User: Which surface of the target, the gammaproteobacterial UPF0301 protein CMD94_00520, does this minibinder cover?

Target: MNNSLKDKFLYFCNAENEEDYFSKTLIYLCESNSEGSFGIIINRTVEIRLKDFFSSASEDIEAKLNKEKIVIGGPVEPMTVYIIHTKDDRFEELISINKNLSISTDINLIKSILDDKGPEEFLVSFGYTGWSKGQLEREILKGSWLITPADKDIIFNTPAIEKINKTSKLAGFDITTVSSNYGNS

Starting binder: MFLRILEILFDPERAREYEEEAFELFEEYREKGVTGDEVLERAKEVARNIEENGPSEEDEDKLIILGGALLNYLIFPPGLDPRAEFVRYRRRRR

This is the structural model for those sequences.
Amino acid sequence: MNNSLKDKFLYFCNAENEEDYFSKTLIYLCESNSEGSFGIIINRTVEIRLKDFFSSASEDIEAKLNKEKIVIGGPVEPMTVYIIHTKDDRFEELISINKNLSISTDINLIKSILDDKGPEEFLVSFGYTGWSKGQLEREILKGSWLITPADKDIIFNTPAIEKINKTSKLAGFDITTVSSNYGNS
Amino acid sequence: MFLRILEILFDPERAREYEEEAFELFEEYREKGVTGDEVLERAKEVARNIEENGPSEEDEDKLIILGGALLNYLIFPPGLDPRAEFVRYRRRRR
């Protein structure tokens, strides 16, 4: 079974390359198997408010789907919406991450959130981060990624700017210092 | 209008069609020196027109494409080559 990486956080180790797309990002790895890997950047929020576009109805929507609940999950399919959420039998599941968490692309989940009937916890993503067959494993062997335990409180209930610090506390060391000391190769 | 736009984005084939148009517009705008803030203001103008004059398919398409272009500004800040980064992240073929 090649899913030892699934349900983990990834942090990009090569911070000296400030121009890398993944600099300062924390990724939740939702699927990882022999065909490839699927992750969501969980700490890159959208700084645009709905009320800037839809003045008449946006306050109710933003109260229920605030900006801390929406991330730019990666450069792949950037206009496709993926939702990480606590498992809920009402909604069609795309990926089963673990016993408690799923990914869905079901519009009815968003509609339920807006009706105050959504799953207990959720995070909405535009797009995702993907790796082809063997690519993530090779990048890990080259030292590009630090792997740390995932935690659903960090995913759903931690402000985006605090997620890296809280991940460091969970891991027991400052992940930014360790990863920035990773050598030039 | 918000829910209708969401319904479009949750249709993978429709979302993919808009993604290509939005990416091409983003590349054109960046080449011409158009900023993400300017794209945001253009999108706001279209949204205001829809609210004042009612939706049309053309205006909704324009708003979706402008929104998608804006997402690309958020994804690819200045100095990153979006074509090079896109090749790096291969997807599972369907």
């Amino acid at each position: 079974m090649n899913n030892s990486l699934k349900d983990k956080f990834l942090y990009f180790c090569n911070a000296e390359n400030e121009e890398d797309y993944f600099s300062k990002t924390l990724i939740y790895l939702c699927e990882s198997n022999s065909e490839g890997s699927f992750g969501i950047i969980i700490n890159r929020t959208v700084e645009i408010r709905l009320k800037d576009f839809f003045s008449s109805a946006s306050e109710d929507i933003e109260a229920k789907l605030n900006k801390e609940k929406i991330v730019i999950g990666g450069p792949v399919e950037p206009m496709t919406v993926y939702i990480i959420h606590t498992k809920d039998d009402r909604f069609e599941e795309l990926i089963s991450i673990n016993k408690n968490l799923s990914i869905s692309t079901d519009i009815n989940l968003i509609k339920s959130i807006l009706d105050d009937k959504g799953p207990e916890e959720f995070l909405v993503s535009f797009g995702y981060t993907g790796w082809s067959k063997g690519q993530l494993e090779r990048e890990i062997l080259k030292g590009s990624w630090l792997i740390t335990p995932a935690d659903k409180d960090i995913i759903f209930n931690t402000p985006a700017i605090e997620k890296i610090n809280k991940t460091s506390k969970l891991a027991g060391f400052d992940i930014t210092t360790v990863s920035s000391n990773y050598g030039n190769s | 209008m918000f829910l209708r736009i969401l319904e479009i984005l949750f249709d993978p084939e429709r979302a993919r069609e808009y993604e290509e148009e939005a990416f091409e517009l983003f590349e054109e705008y960046r080449e011409k020196g158009v900023t993400g803030d300017e794209v945001l203001e253009r999108a706001k103008e279209v949204a205001r027109n829809i609210e004042e004059n009612g939706p049309s398919e053309e205006d909704e398409d324009k708003l979706i494409i402008l929104g998608g272009a804006l997402l690309n500004y958020l994804i690819f800040p200045p100095g990153l080559d979006p074509r090079a980064e896109f090749v790096r992240y291969r997807r599972r073929r369907r």

Reply: It covers a largely hydrophobic surface, from the helix and loop around target F53, across the strands bearing V81 and F126, to the loops holding Y21 and P75. Every structure and binding outcome here is computed, not measured. Each variant is compared with the parent, the best design so far.

User: Are the binder replacements E51D and L80A an upgrade?

Reply: No, they are a predicted sideways move. The shorter D51 still hydrogen-bonds to the side chain of target S55 but loses its backbone, and A80 no longer reaches target Y21. Both losses appear tolerable.

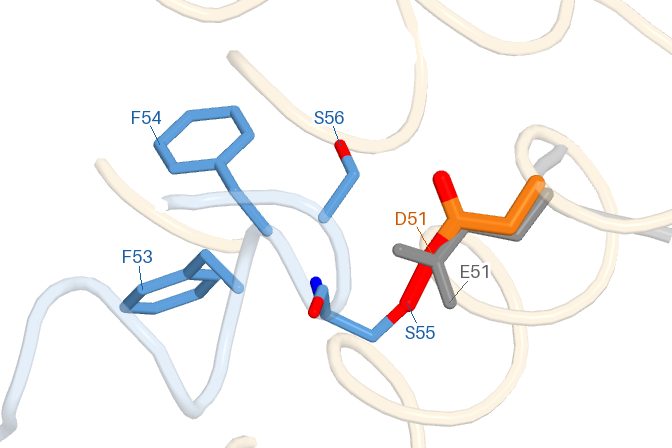
E51D beside target F54 and S55, with the old side chain gray, the new one orange and target residues blue. Dashes in these pictures mark polar contacts in a single prediction; a bond that most other predictions lack is treated as absent in the text.

User: After L9M, F10A and R91F, does the binder bind more or less avidly?

Reply: Apparently neither; predicted binding is unchanged. In the first helix, A10 keeps only target I107 from phenylalanine's broad hydrophobic contact. However, M9 spreads onto target V81 and F126, and F91 onto target E31 and G36 to F38, which may compensate.

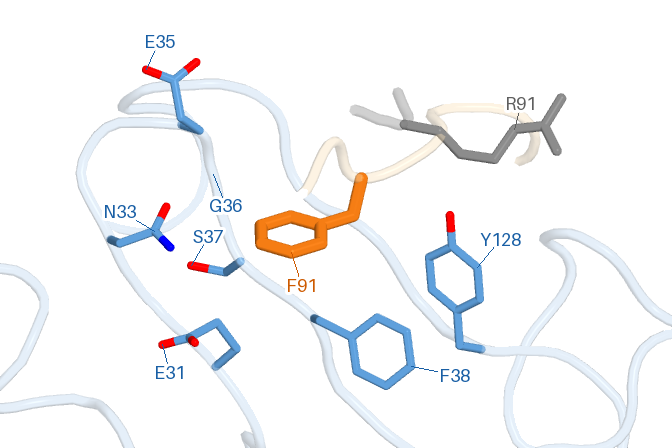
R91F with target E31, F38 and Y128.

User: Do L9M, I75A and F86Q impair binding?

Reply: No, they improve predicted binding, and this variant becomes the parent. In the fourth helix, A75 trades isoleucine's packing against target Y21, I72, P75 and P78 for a backbone hydrogen bond to Y21. Q86 bonds to the backbone of target P75, while M9 only grazes target M79. A small residue at 75 may let the helix settle better, though no replacement is isolated.

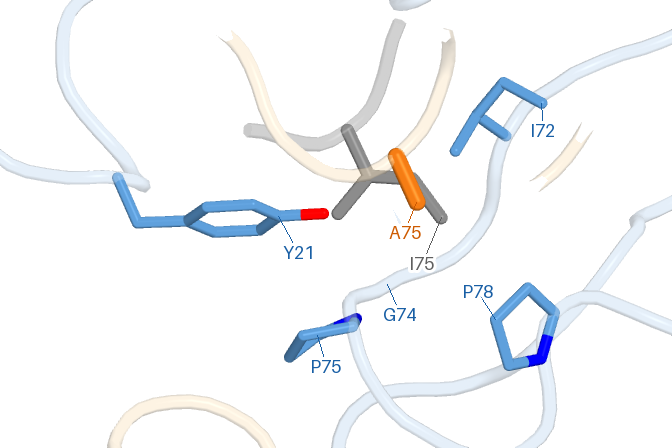
I75A among target Y21, I72, P75 and P78.

User: Does the L70R, L71F variant bind less or more avidly?

Reply: About equally, as modelled. R70 largely lets go of target I48, while F71 picks it up and keeps target F126, losing P78 and M79. The aromatic ring may cover for its neighbour.

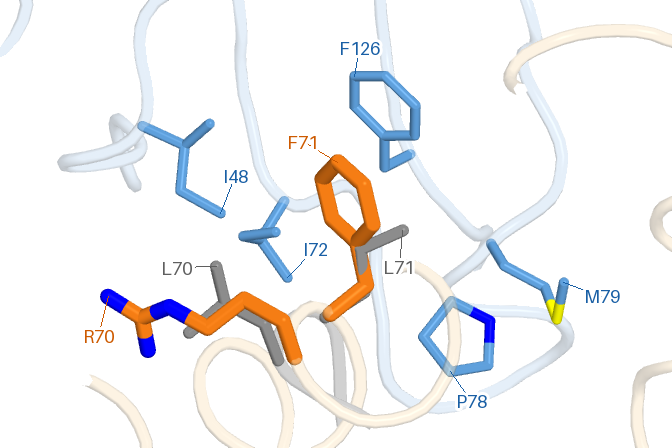
L70R and L71F near target I48 and F126.

User: Would A47P and L71I strengthen the grip?

Reply: No, predicted binding stays roughly where it is. P47 rests on target F53 as alanine does, despite proline's tendency to strain helices. I71 keeps target P78 and F126 but loses M79, so this position seems to accept several hydrophobic shapes.

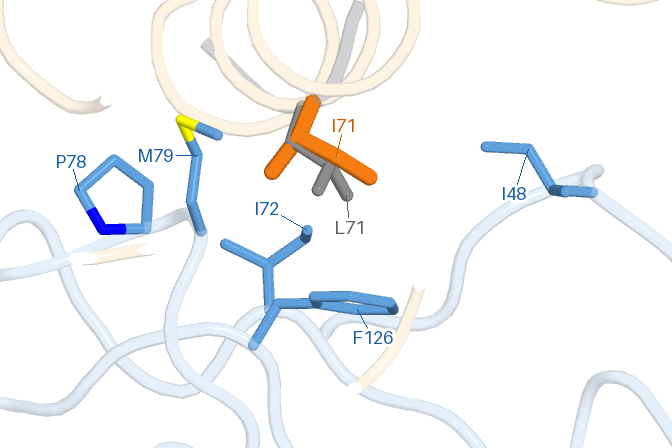
L71I near target P78, M79 and F126.

User: With E7A, Y89L and R92Q, is binding tighter or looser?

Reply: Looser, in the prediction. A7 cannot form the salt bridge to target K111. L89 keeps the backbone hydrogen bond with target G130 and the contact with F22, but exchanges T129 and W131 for Y21 and P75. Q92 adds only glancing contacts. The missing charge or missing ring could be responsible.

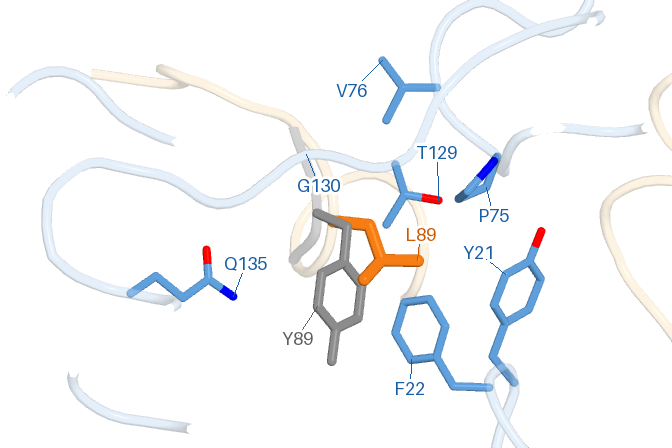
Y89L with target Y21, F22, P75 and G130.

User: Are F2Q, L70F and A75L an upgrade on the parent?

Reply: No, a predicted downgrade. Polar Q2 holds target F54 but loses I61, and F70 stays on target I48. L75 packs against target I72 and P78 but gives up the hydrogen bond to Y21, which fits the idea that bulk is unwelcome there.

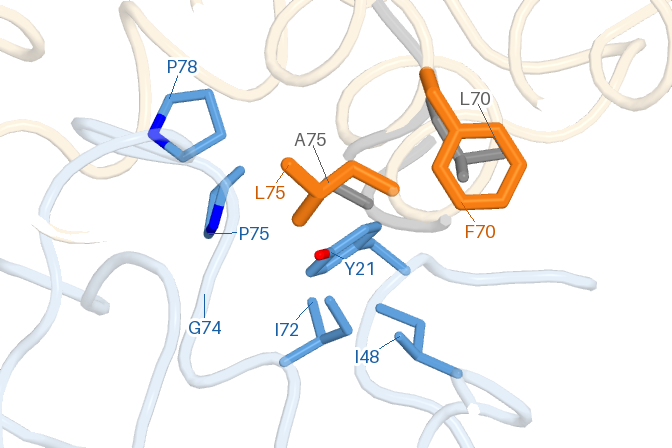
A75L and L70F near target Y21, I48, I72 and P78.

User: After F2Y and L80I, is binding more or less avid?

Reply: More avid, the predictions suggest, making this the new parent. Y2 keeps a ring on target F54 and touches A57 instead of I61, while I80 stays on target Y21. Binder M9 and F10 also gain target L50, and M9 reaches F53, so the benefit may come from a better-seated first helix.

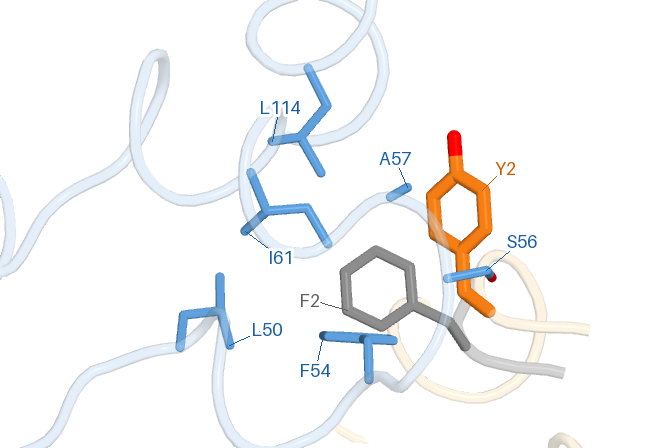
F2Y near target F54, A57 and I61.

User: Do F10A, A15S and R91F impair binding?

Reply: Yes, predicted binding is impaired. A10 keeps target I107 but abandons L50, V81, I110 and F126. S15 swaps packing on target M79 for a hydrogen bond to T80, and F91 forfeits a salt bridge with target E31. F10A and R91F are tolerated in the earlier variant, so either A15S matters or this parent has more to lose, including M9's contacts with target L50 and F53.

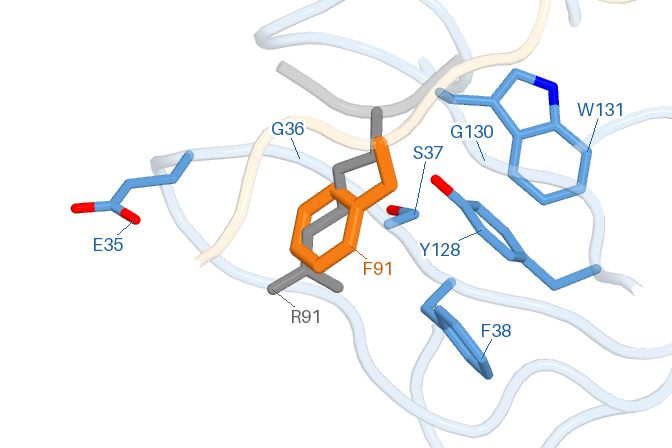
R91F beside target G36, S37, F38 and Y128.

User: Does the Y2H, Q86M variant bind less or more avidly?

Reply: Equally avidly, by prediction. H2 still lays a ring on target F54, though it loses A57. M86 drops the hydrogen bond to target P75, suggesting that this bond is dispensable.

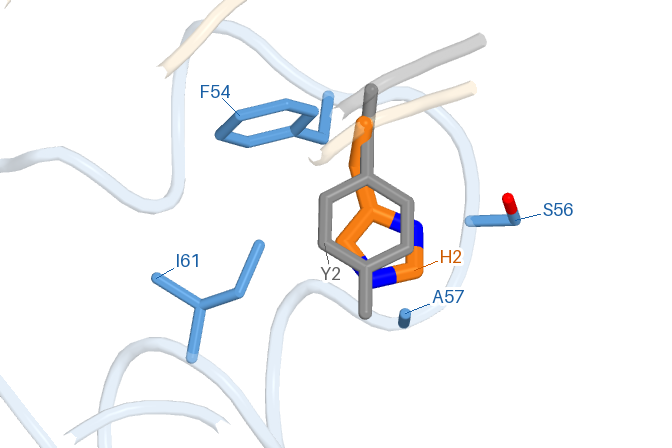
Y2H near target F54 and A57.

User: Would E7Q, A47E and F76V strengthen the grip?

Reply: No, they greatly weaken the modelled grip, and the binder shifts on the target. Neutral Q7 loses the salt bridge to target K111. E47 leaves target F53 to hydrogen-bond with S55, and V76 loses target P75. Three separate areas change together, so the blame cannot be assigned, although a carboxylate is a poor partner for F53's ring.

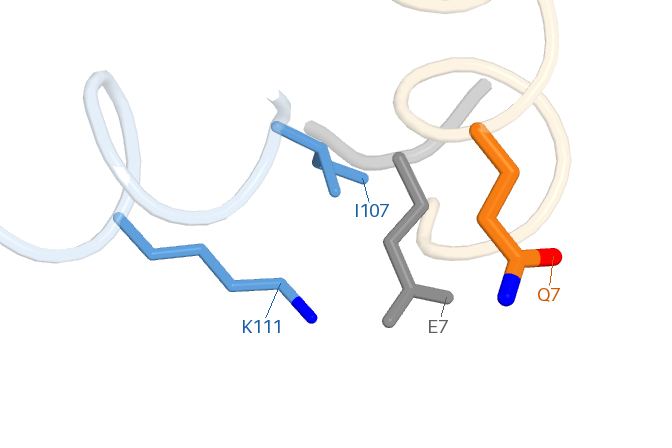
E7Q with target I107 and K111.

User: With L3E and G67L, is binding tighter or looser?

Reply: Tighter, as computed, and this variant becomes the parent. Neither residue at position 3 makes steady contact. In the fourth helix, L67 reaches target F53, which glycine cannot. Added hydrophobic burial and leucine's preference for helices make it the likelier contributor, though it is not tested alone. Binder Y2 also gains target L50 and I61.

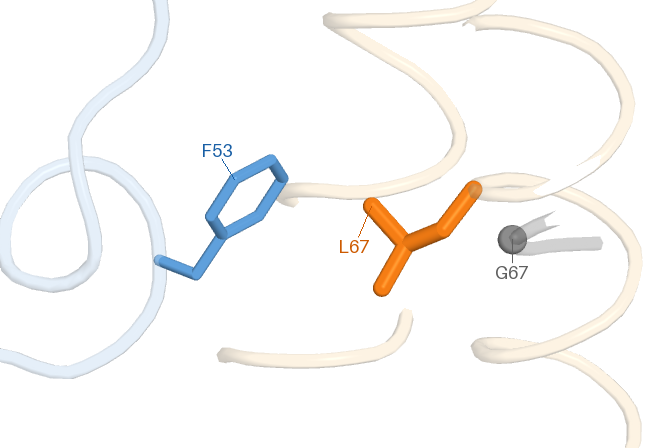
G67L beside target F53.

User: Are L71R and L74Y an upgrade?

Reply: No, they are a predicted downgrade. R71 hydrogen-bonds to the target backbone at G74, P78 and F126, but gives up leucine's packing on M79 and F126. Y74 keeps target V46 and trades I72 for E47. The new bonds may not repay the cost of putting a charge in a hydrophobic site.

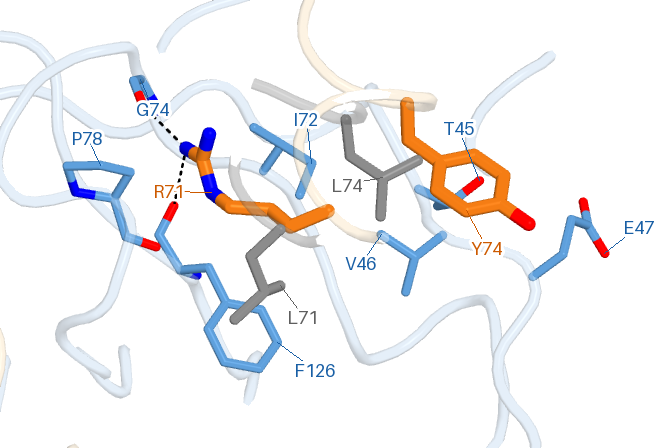
L71R and L74Y among target V46, I72, P78 and F126.

User: After E7R, F10K and P12R, is binding more or less avid?

Reply: Far less avid, the models indicate. R7 loses the salt bridge to target K111 and now shares its charge. K10 leaves the hydrophobic patch of target V81, I110, V124 and F126, touching only I107, and R12 loses target T80 and T105. Together, these positive charges probably unseat the first helix.

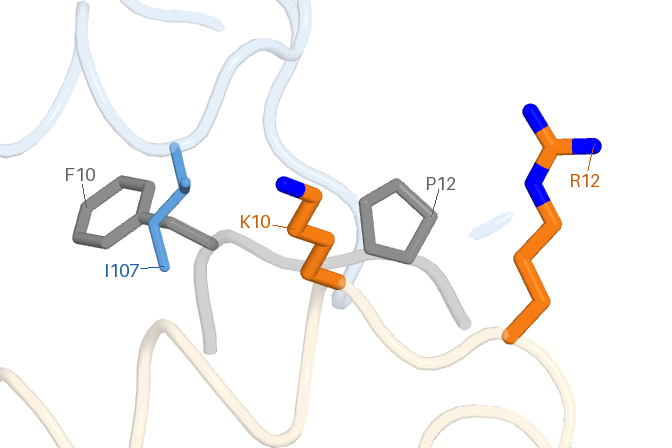
F10K and P12R near target I107, with the old binder laid onto the new pose.

User: Do D11N and R92A impair binding?

Reply: No, predicted binding is left intact. N11 lies against target I107 as aspartate does, and position 92 only brushes target S132 either way. Neither charge seems necessary.

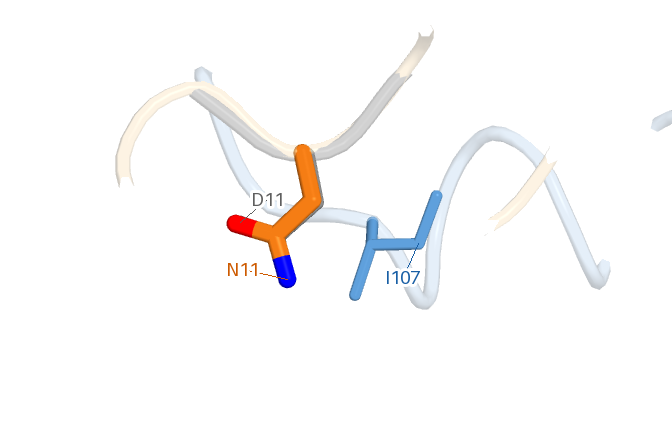
D11N beside target I107.

User: Does the L67V, A75L variant bind less or more avidly?

Reply: Much less avidly, by prediction. V67 still touches target F53, though valine is shorter and less suited to helices. L75 adds contacts with target I72, G74 and P75, yet again loses the hydrogen bond to Y21. Binder Y2 also slips off target L50, A57 and I61. Both A75L variants fare worse, pointing to crowding, although V67 may contribute here.

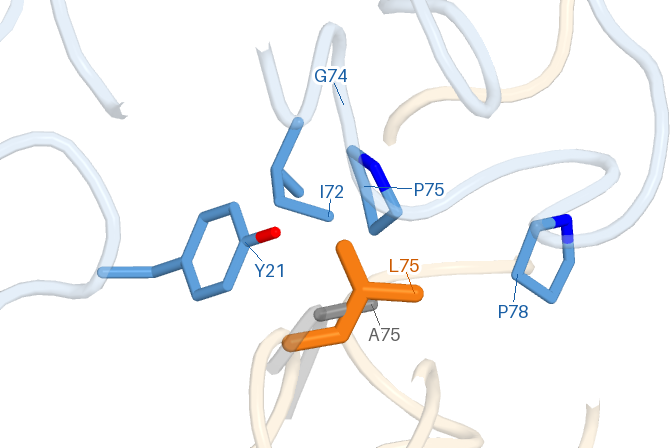
A75L among target Y21, I72, G74, P75 and P78.

User: Which design is best overall?

Reply: The parent carrying F2Y, L3E, L9M, G67L, I75A, L80I and F86Q. Its predicted binding is far better than the starting design's, and its interface is modelled with confidence.

Final binder: MYERILEIMFDPERAREYEEEAFELFEEYREKGVTGDEVLERAKEVARNIEENGPSEEDEDKLIILLGALLNYLAFPPGIDPRAEQVRYRRRRR

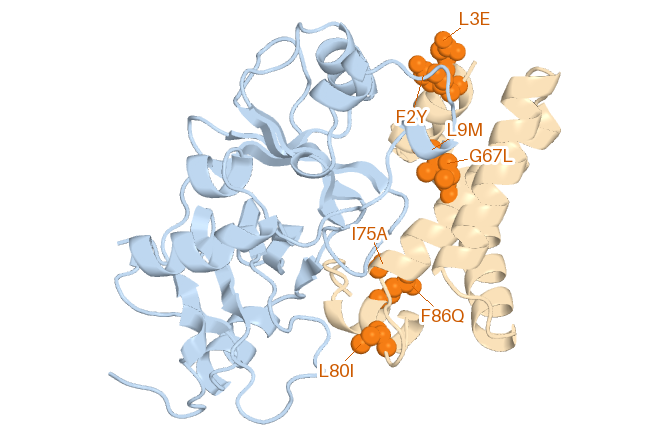
The final complex, with the target pale blue, the binder pale orange and side chains that differ from the start as orange spheres.

User: What does this target want from a binder?

Reply: The predictions favor hydrophobic cover for target F53 and F54, with a ring at binder position 2, leucine at 67 and a small nonpolar residue at 47. They favor phenylalanine at 10 against target V81, I110, V124 and F126, although alanine passes in one setting, and glutamate at 7 to pair with target K111.

Along the fourth helix, they favor a hydrophobe at 71 for target F126, leucine at 74 for target V46 and I72, and alanine at 75, whose backbone bonds to target Y21. The best design also keeps F76 on target P75 and Y89 against target F22 and W131. Binder positions 11, 51, 86 and 92 look more forgiving.

The predictions disfavor charges at 10, 47 and 71, losing the acid at 7, and bulk at 75. Because every variant combines replacements, these preferences remain inferences.